The binder covers a mixed surface on its target: an aromatic, hydrophobic patch where strands and loops meet a helix, bordered by arginines and lysines. The target is a COQ10 START domain-containing protein from Actinomycetes, and the binder is a nanobody of 116 residues. Every structure and every statement about binding here comes from computational prediction, not measurement.

Target sequence: MKFNNFVDSFDIGVPVGLAYNQWTTYDQWPNFMKKTERAELDADQGKVKFKGQVFWSHREWETTIKEQIPNKRIVWDSAGPKGHISGAVTFHSLEEDLTRIVVVLEYYPQGFFEKTANMWRAANRRMRLEIKFFIRQVMRDAILHPEDFEGYRAEIHDKEIVRSHEDVMEEERQAEEESEGEQPEEGGEEEQQAEGEEQPEAGTETEPEEEEGEEEEEPEPAEQQGRTR

Starting nanobody: EVQLVESGGGLVQAGGSLRLFCAASGFTVSDYLMAWLRQAPGKRREWVALIEDEGYTDYADSVKDRFTISRDNAKNTVSLQMNSLKPEDTAIYFCARIEFLDVELWGQGTQVTVSS

The predicted pose of the binder on its target:
Amino acid sequence: MKFNNFVDSFDIGVPVGLAYNQWTTYDQWPNFMKKTERAELDADQGKVKFKGQVFWSHREWETTIKEQIPNKRIVWDSAGPKGHISGAVTFHSLEEDLTRIVVVLEYYPQGFFEKTANMWRAANRRMRLEIKFFIRQVMRDAILHPEDFEGYRAEIHDKEIVRSHEDVMEEERQAEEESEGEQPEEGGEEEQQAEGEEQPEAGTETEPEEEEGEEEEEPEPAEQQGRTR
Amino acid sequence: EVQLVESGGGLVQAGGSLRLFCAASGFTVSDYLMAWLRQAPGKRREWVALIEDEGYTDYADSVKDRFTISRDNAKNTVSLQMNSLKPEDTAIYFCARIEFLDVELWGQGTQVTVSS
Repeated sequence: MKFNNFVDSFDIGVPVGLAYNQWTTYDQWPNFMKKTERAELDADQGKVKFKGQVFWSHREWETTIKEQIPNKRIVWDSAGPKGHISGAVTFHSLEEDLTRIVVVLEYYPQGFFEKTANMWRAANRRMRLEIKFFIRQVMRDAILHPEDFEGYRAEIHDKEIVRSHEDVMEEERQAEEESEGEQPEEGGEEEQQAEGEEQPEAGTETEPEEEEGEEEEEPEPAEQQGRTR
Repeated sequence: EVQLVESGGGLVQAGGSLRLFCAASGFTVSDYLMAWLRQAPGKRREWVALIEDEGYTDYADSVKDRFTISRDNAKNTVSLQMNSLKPEDTAIYFCARIEFLDVELWGQGTQVTVSS
């Protein structure tokens, strides 16, 4: 089975939370993705059913979310009758109101069609177009109504939901209240012997470097002077 | 019923022109990636031209600037205008509907023969 890699990045002038929430509000995709007819999230299973044109396939596709970290990363597999796609999207806050989105796809068609540069160019052009529609939606409408987008914020590892959407939302709400609230009663040295047992090394926010690292199959010259609209 | 029927093939002298037609029934050509492929004697089938649902076209290097793919949505047909034909263009030409980077539906083909 042959596959092709799509890798591209896009900058969008919104907070990372809004970009992530719009991306994961799948039931609204048909309103701005002209090739998506229907998208239905099964939040309890971490799955999304898509109806629409996936690379000119007008069939239903089921997406299983393999990894999800709110505001940071989604990794998925999509399966349909003509093949499947492995994908990832990462969200990077460059500034408070500037997010970089990186999209990676690997296509696995079912048939034995001979690989041609022209066919793969068509597939990649289609994907870039769809992402531009997403960006347009965020910059024109979602930024004006950020409260309309709760998103899907479950934490998923190895296809298992380890923190439900509701639990994450509650934890984020509590964290927001603490950051705007006060911690005046913090300084009690009331018997510090009950503190600091063995969670200290968990407090480091050292981001592990997750530099893309996906080795593309051939580094050679397919560089295009892509101009499109 | 879903099908593709090619026509317009024939014998033509080198340097001449021919126009192939592909009539589709059972689906709308403007909703799909449509392509022309060809198979010369003793050779593998190769792609020739494509037209995307949004109208973008692309061509194999060997036919670029000589062949033009187009679509008539009112007649639900795809066409291939072939100019400056060479003996190397001799082949059976097939119209195809592409789904997810693979040929989903083929026509039966039309023979093009280019003689000196």

Numbering runs sequentially along each chain, with no antibody scheme. At the start, the nanobody's CDR1 lies against target W56 and H58, its acidic CDR2 faces target K35, R121, R125 and R126, and its CDR3 reaches into the hydrophobic patch. Each round alters the parent sequence, meaning the best nanobody so far.

Round 1 tries E54D+I98F. In CDR2, E54 forms a salt bridge with target K35, while I98 in CDR3 only grazes target W56 and M119. The E54D+I98F form is predicted to grip the target more tightly, and it becomes the parent sequence. D54 now pairs with target R125 and R126, F98 rests against target M119, and the binder's E52 also picks up R126. The shorter acid may suit the arginines and the ring may fill spare room, but the round cannot separate these effects.

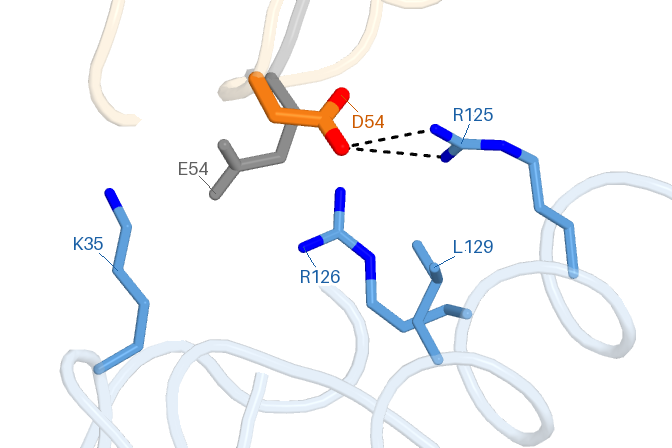
E54D with target K35, R125, R126 and L129; close-ups show the old side chain in gray, the new one in orange and target residues in blue. Dashes in these pictures mark polar contacts in a single prediction; the text follows the consensus of the predictions, so the two can differ.

Round 2 tests E99D+L101M, both in CDR3. E99 hydrogen-bonds to target S57 and the H58 backbone and touches R59 and K82. L101 sits among target W56, Y107, P109, F113, W120 and A123. The pair seems to enhance predicted affinity and is carried forward. D99 keeps the S57 bond and forms a salt bridge with target R59, while M101 lies against target Y107, P109, M119 and W120. Better charge pairing or methionine's flexibility could be responsible.

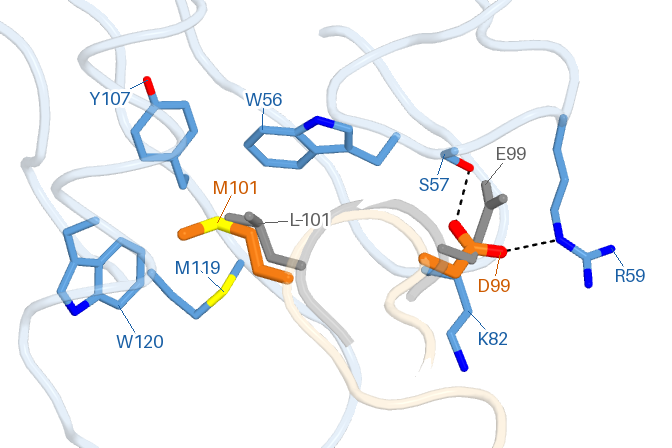
E99D+L101M with target S57, R59, K82, Y107, M119 and W120.

Round 3 makes F98Y, adding a hydroxyl to the ring that leans on target M119. For the modelled complex, this is an affinity-enhancing change, and it joins the parent sequence. Y98 still touches M119, and the only new feature is that binder D102 comes near target E114, a like charge. The contacts do not explain the gain.

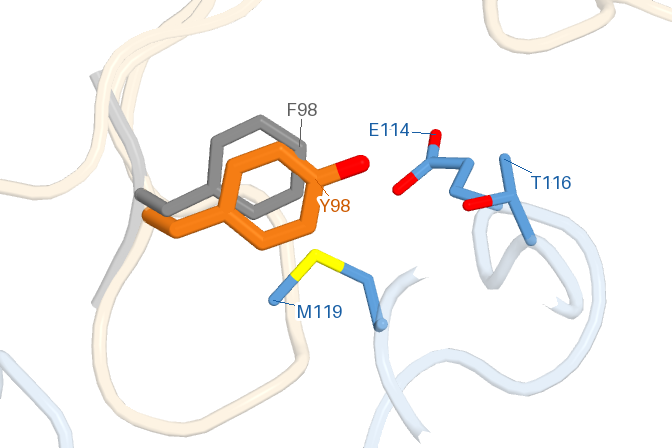
F98Y with target E114, T116 and M119.

Round 4 brings D58E, lengthening the CDR2 acid that pairs with target R121. Against the parent sequence, D58E is predicted to leave a much poorer binder, so it is dropped. The salt bridge survives, but the nanobody shifts, and binder D53 and F100 lose hydrogen bonds to target W56 and F55, respectively. Accommodating the extra methylene may push the rest of the interface out of register.

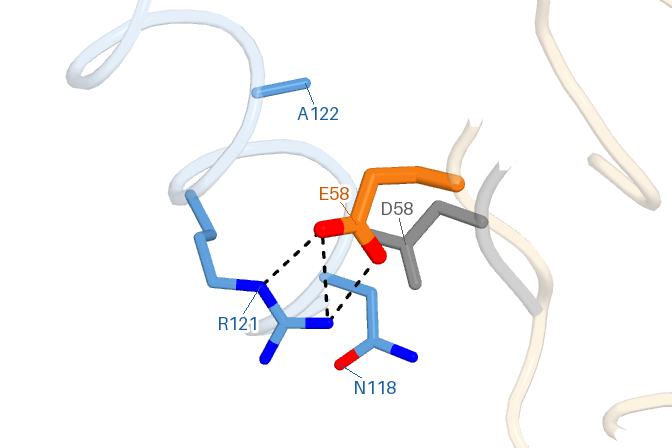
D58E with target N118, R121 and A122.

Round 5 combines Y56E+D99E. Y56 in CDR2 lies against target R125, and D99 engages target S57, R59 and K82. The prediction for this pair on the target: probable severe impairment, and the parent sequence stays. E56 gains a salt bridge to R125, but E99 retains only R59, and in the shifted pose binder F100 leaves target W61, K82 and G83. A new charge pair apparently cannot repay that lost packing, whichever substitution causes it.

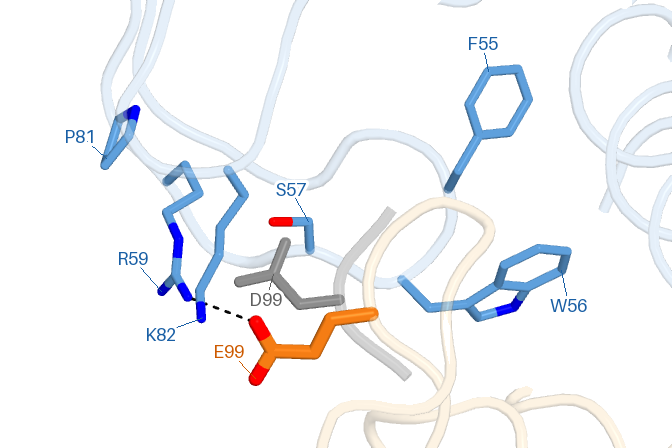
D99E with target S57, R59, P81 and K82.

Round 6 tries Y32F in CDR1, where the tyrosine rests against target H58. Relative to the parent sequence, Y32F seems to disfavor complex formation in the model and is set aside. F32 keeps the H58 contact, and no hydrogen bond from the hydroxyl to the target was evident, so the cause is unclear.

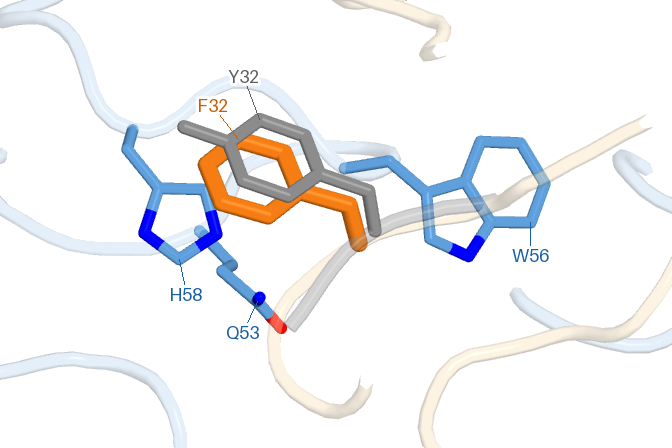
Y32F with target Q53, W56 and H58.

Round 7 tests D54E+Y98I, restoring two starting residues. D54 pairs with target R125, and Y98 touches target M119. This form is predicted to grip the target far less tightly and is discarded. E54 swings over to target K34 and K35, I98 still reaches M119, and binder F100 loses target Y107. The result agrees with round 1, though again the two positions change together.

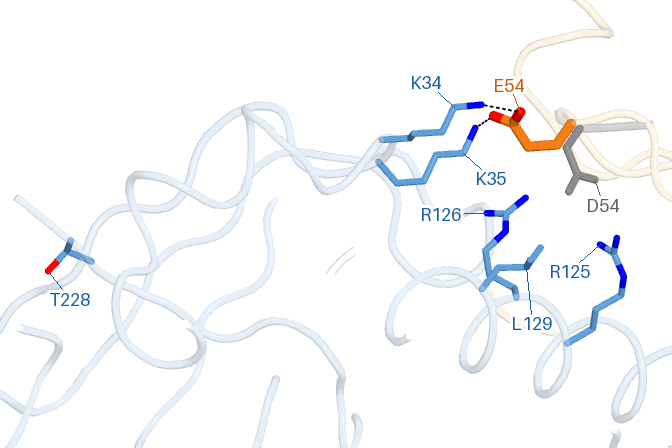
D54E with target K34, K35, R125 and R126.

Round 8 makes Y56Q+V103D. Y56 lies along target R125, while V103 in CDR3 just brushes target K82 and E114. The pair seems to diminish predicted affinity sharply and is not kept. Q56 still touches R125, but D103 forms no salt bridge with K82. The nanobody moves, separating its D99 from target R59 and K82. Losing a ring against arginine, or adding an acid near target E114, could each be costly.

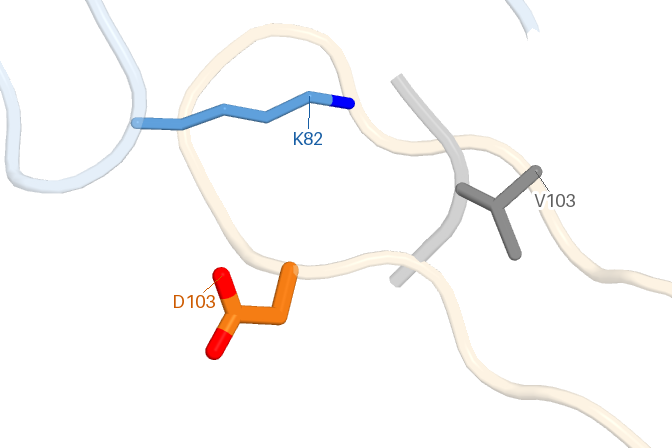
V103D with target K82, the old binder overlaid on the new pose.

Round 9 brings F100S. This CDR3 phenylalanine nestles among target F55, W61, K82, G83, I85, Y107 and P109, and its backbone hydrogen-bonds to that of F55. In the modelled complex, F100S is a strongly affinity-reducing change, so F100 stays. Serine keeps the backbone bond and adds a hydrogen bond to target R59, but its packing shrinks to K82 and the pose shifts. The ring probably anchors the loop by filling a pocket that a small polar group leaves empty.

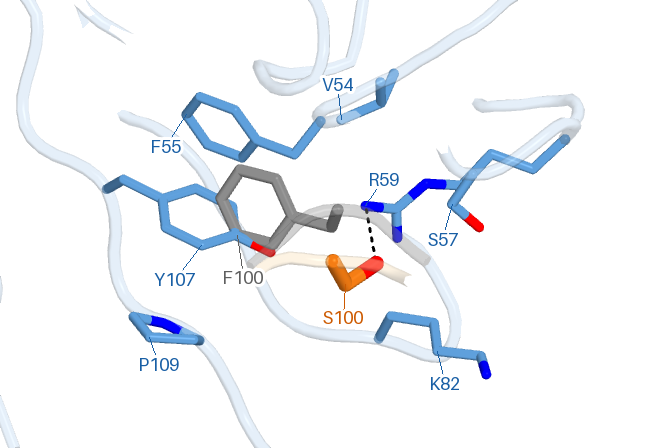
F100S with target F55, R59, K82, Y107 and P109.

Round 10 combines L33Y+D99E. L33 in CDR1 touches target W56 and M119, and D99 meets target S57, R59 and K82. Against the parent sequence, the pair is predicted to make a far weaker binder and is dropped. Y33 hydrogen-bonds to W56 and reaches target A122, but the pose changes, and binder E52 and D53 lose contacts with W56. E99 again holds only R59. Tyrosine may crowd this spot, although the longer acid could equally be at fault.

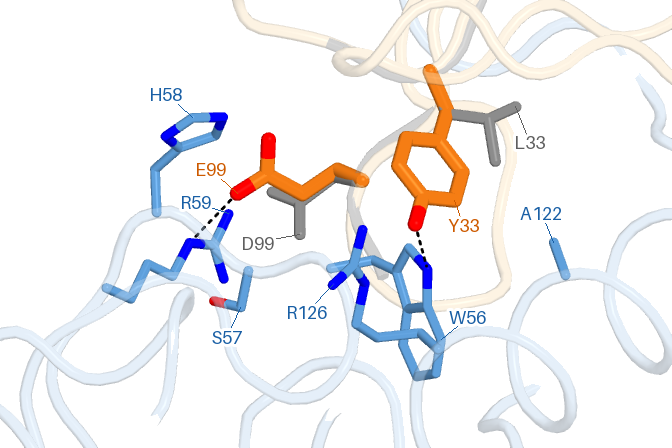
L33Y+D99E with target W56, S57, R59 and A122, the old binder overlaid on the new pose.

Round 11 tries L50Y in CDR2, where leucine makes only glancing contact with target N118, M119 and A122. The computed verdict is probable impairment, and the parent sequence stands. Y50 presses against N118 and A122, while binder M101 loses target A123. The larger side chain may prop the binder away from the helix.

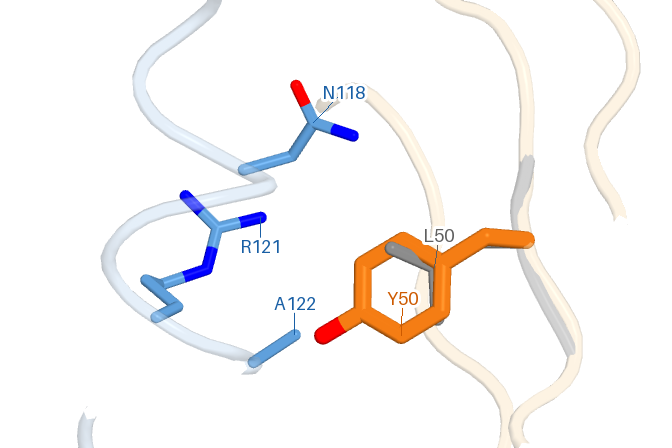
L50Y with target N118, R121 and A122, the old binder overlaid on the new pose.

Round 12 tests L50F+Y59W. L50 skims the target helix, and Y59, also in CDR2, is only lightly in touch with target N118 and R121. Relative to the parent sequence, the pair is expected to disfavor complex formation strongly and is set aside. F50 contacts target N118, M119 and A122, and W59 meets R227 in the target's probably flexible tail. The nanobody shifts, drawing its F100 off target K82 and G83. Crowding at position 50 would fit round 11, but W59 may contribute.

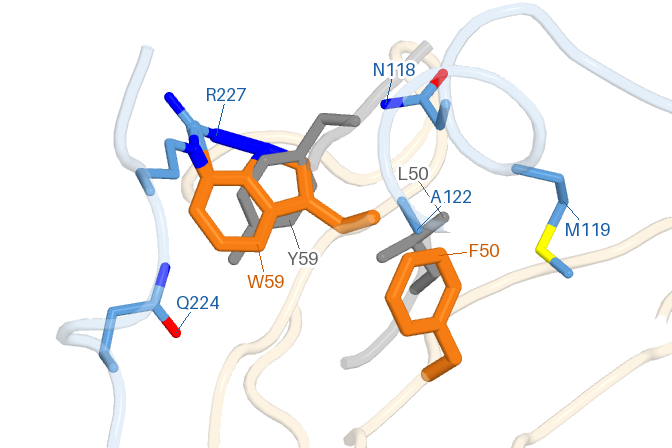
L50F+Y59W with target N118, M119, A122 and R227.

Round 13 makes L33M+E52W. L33 contacts target W56 and M119, while E52 in CDR2 lies against W56 and pairs with target R125 and R126. This form is predicted to hold the target much less tightly and is discarded. W52 spreads over target W56, A122, A123 and R126 but cannot form salt bridges, and M33 loses M119. In the altered pose, binder D53 and D58 also part from target K35 and R121. Bulk seems a poor replacement for charge here, though the methionine may share the blame.

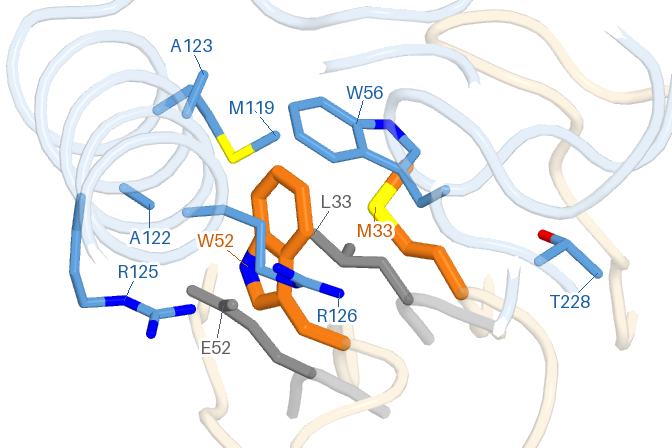
L33M+E52W with target W56, M119, A122, R125 and R126.

Round 14 swaps two acids with E52D+D54E. E52 pairs with target R125 and R126, and D54 with R125. The swap seems to lower predicted affinity and is not kept. D52 touches target W56 but reaches neither arginine, and E54 turns toward target K34. Net charge is unchanged, which suggests that each acid's reach matters.

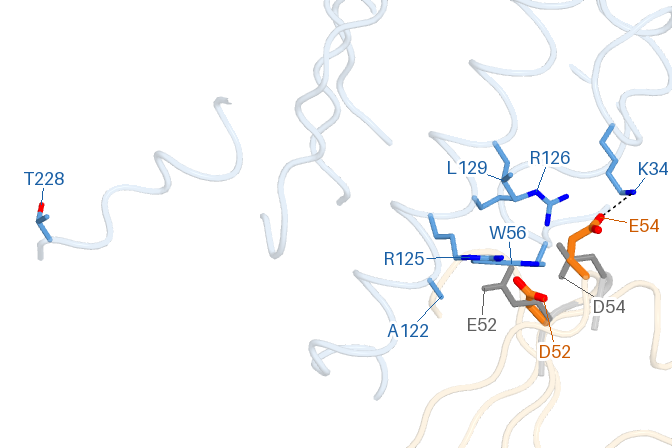
E52D+D54E with target K34, W56, R125 and R126.

Round 15 brings D31S+V103L. D31 in CDR1 rests on target H58 and makes a backbone hydrogen bond with it, while V103 lies at the fringe of target K82 and E114. In the modelled complex, the pair reduces affinity greatly, leaving the parent sequence in place. S31 hydrogen-bonds to target Q53 and H58, and L103 finds target F112. The binder shifts, however, and its D53 and F100 lose their bonds to target W56 and F55. Either substitution might drive that movement.

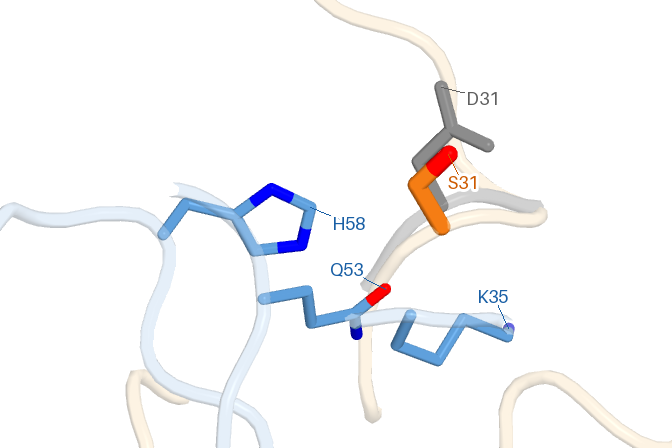
D31S with target K35, Q53 and H58.

The best design is therefore the one from round 3, which differs from the start by E54D+I98Y+E99D+L101M. It is predicted to bind far better than the starting nanobody, with moderate confidence in the modelled interface.

Final nanobody: EVQLVESGGGLVQAGGSLRLFCAASGFTVSDYLMAWLRQAPGKRREWVALIEDDGYTDYADSVKDRFTISRDNAKNTVSLQMNSLKPEDTAIYFCARYDFMDVELWGQGTQVTVSS

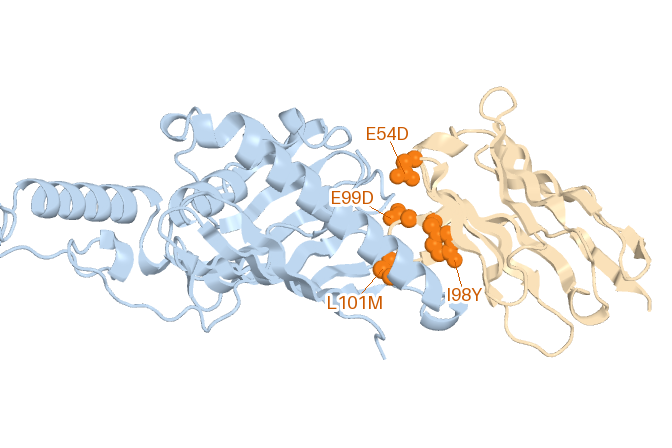
The whole final complex, with the target in pale blue, the binder in pale orange and side chains that differ from the start as orange spheres.

The predictions favor a hydrophobic CDR3 center with acids beside it. Binder F100 fills the pocket lined by target F55, W61, I85 and P109, with M101 against target M119 and W120 and Y98 on M119. Binder D99 meets target S57 and R59. In CDR1, the preferred residues are Y32 against target H58 and L33 against target W56.

Along the target's basic edge, the models favor acids of particular lengths: binder E52 and D54 for target R125 and R126, D53 for K35 and R126, and D58 for R121, with binder Y56 lying along R125. The evidence is most direct at binder positions 32, 50, 58, 98 and 100, where substitutions are tested alone. The predictions argue against a small polar residue at 100, a ring at 50, and lengthening the aspartate at 58 or, less certainly, at 54 and 99. They also discourage buying a new contact at the cost of shifting the whole nanobody.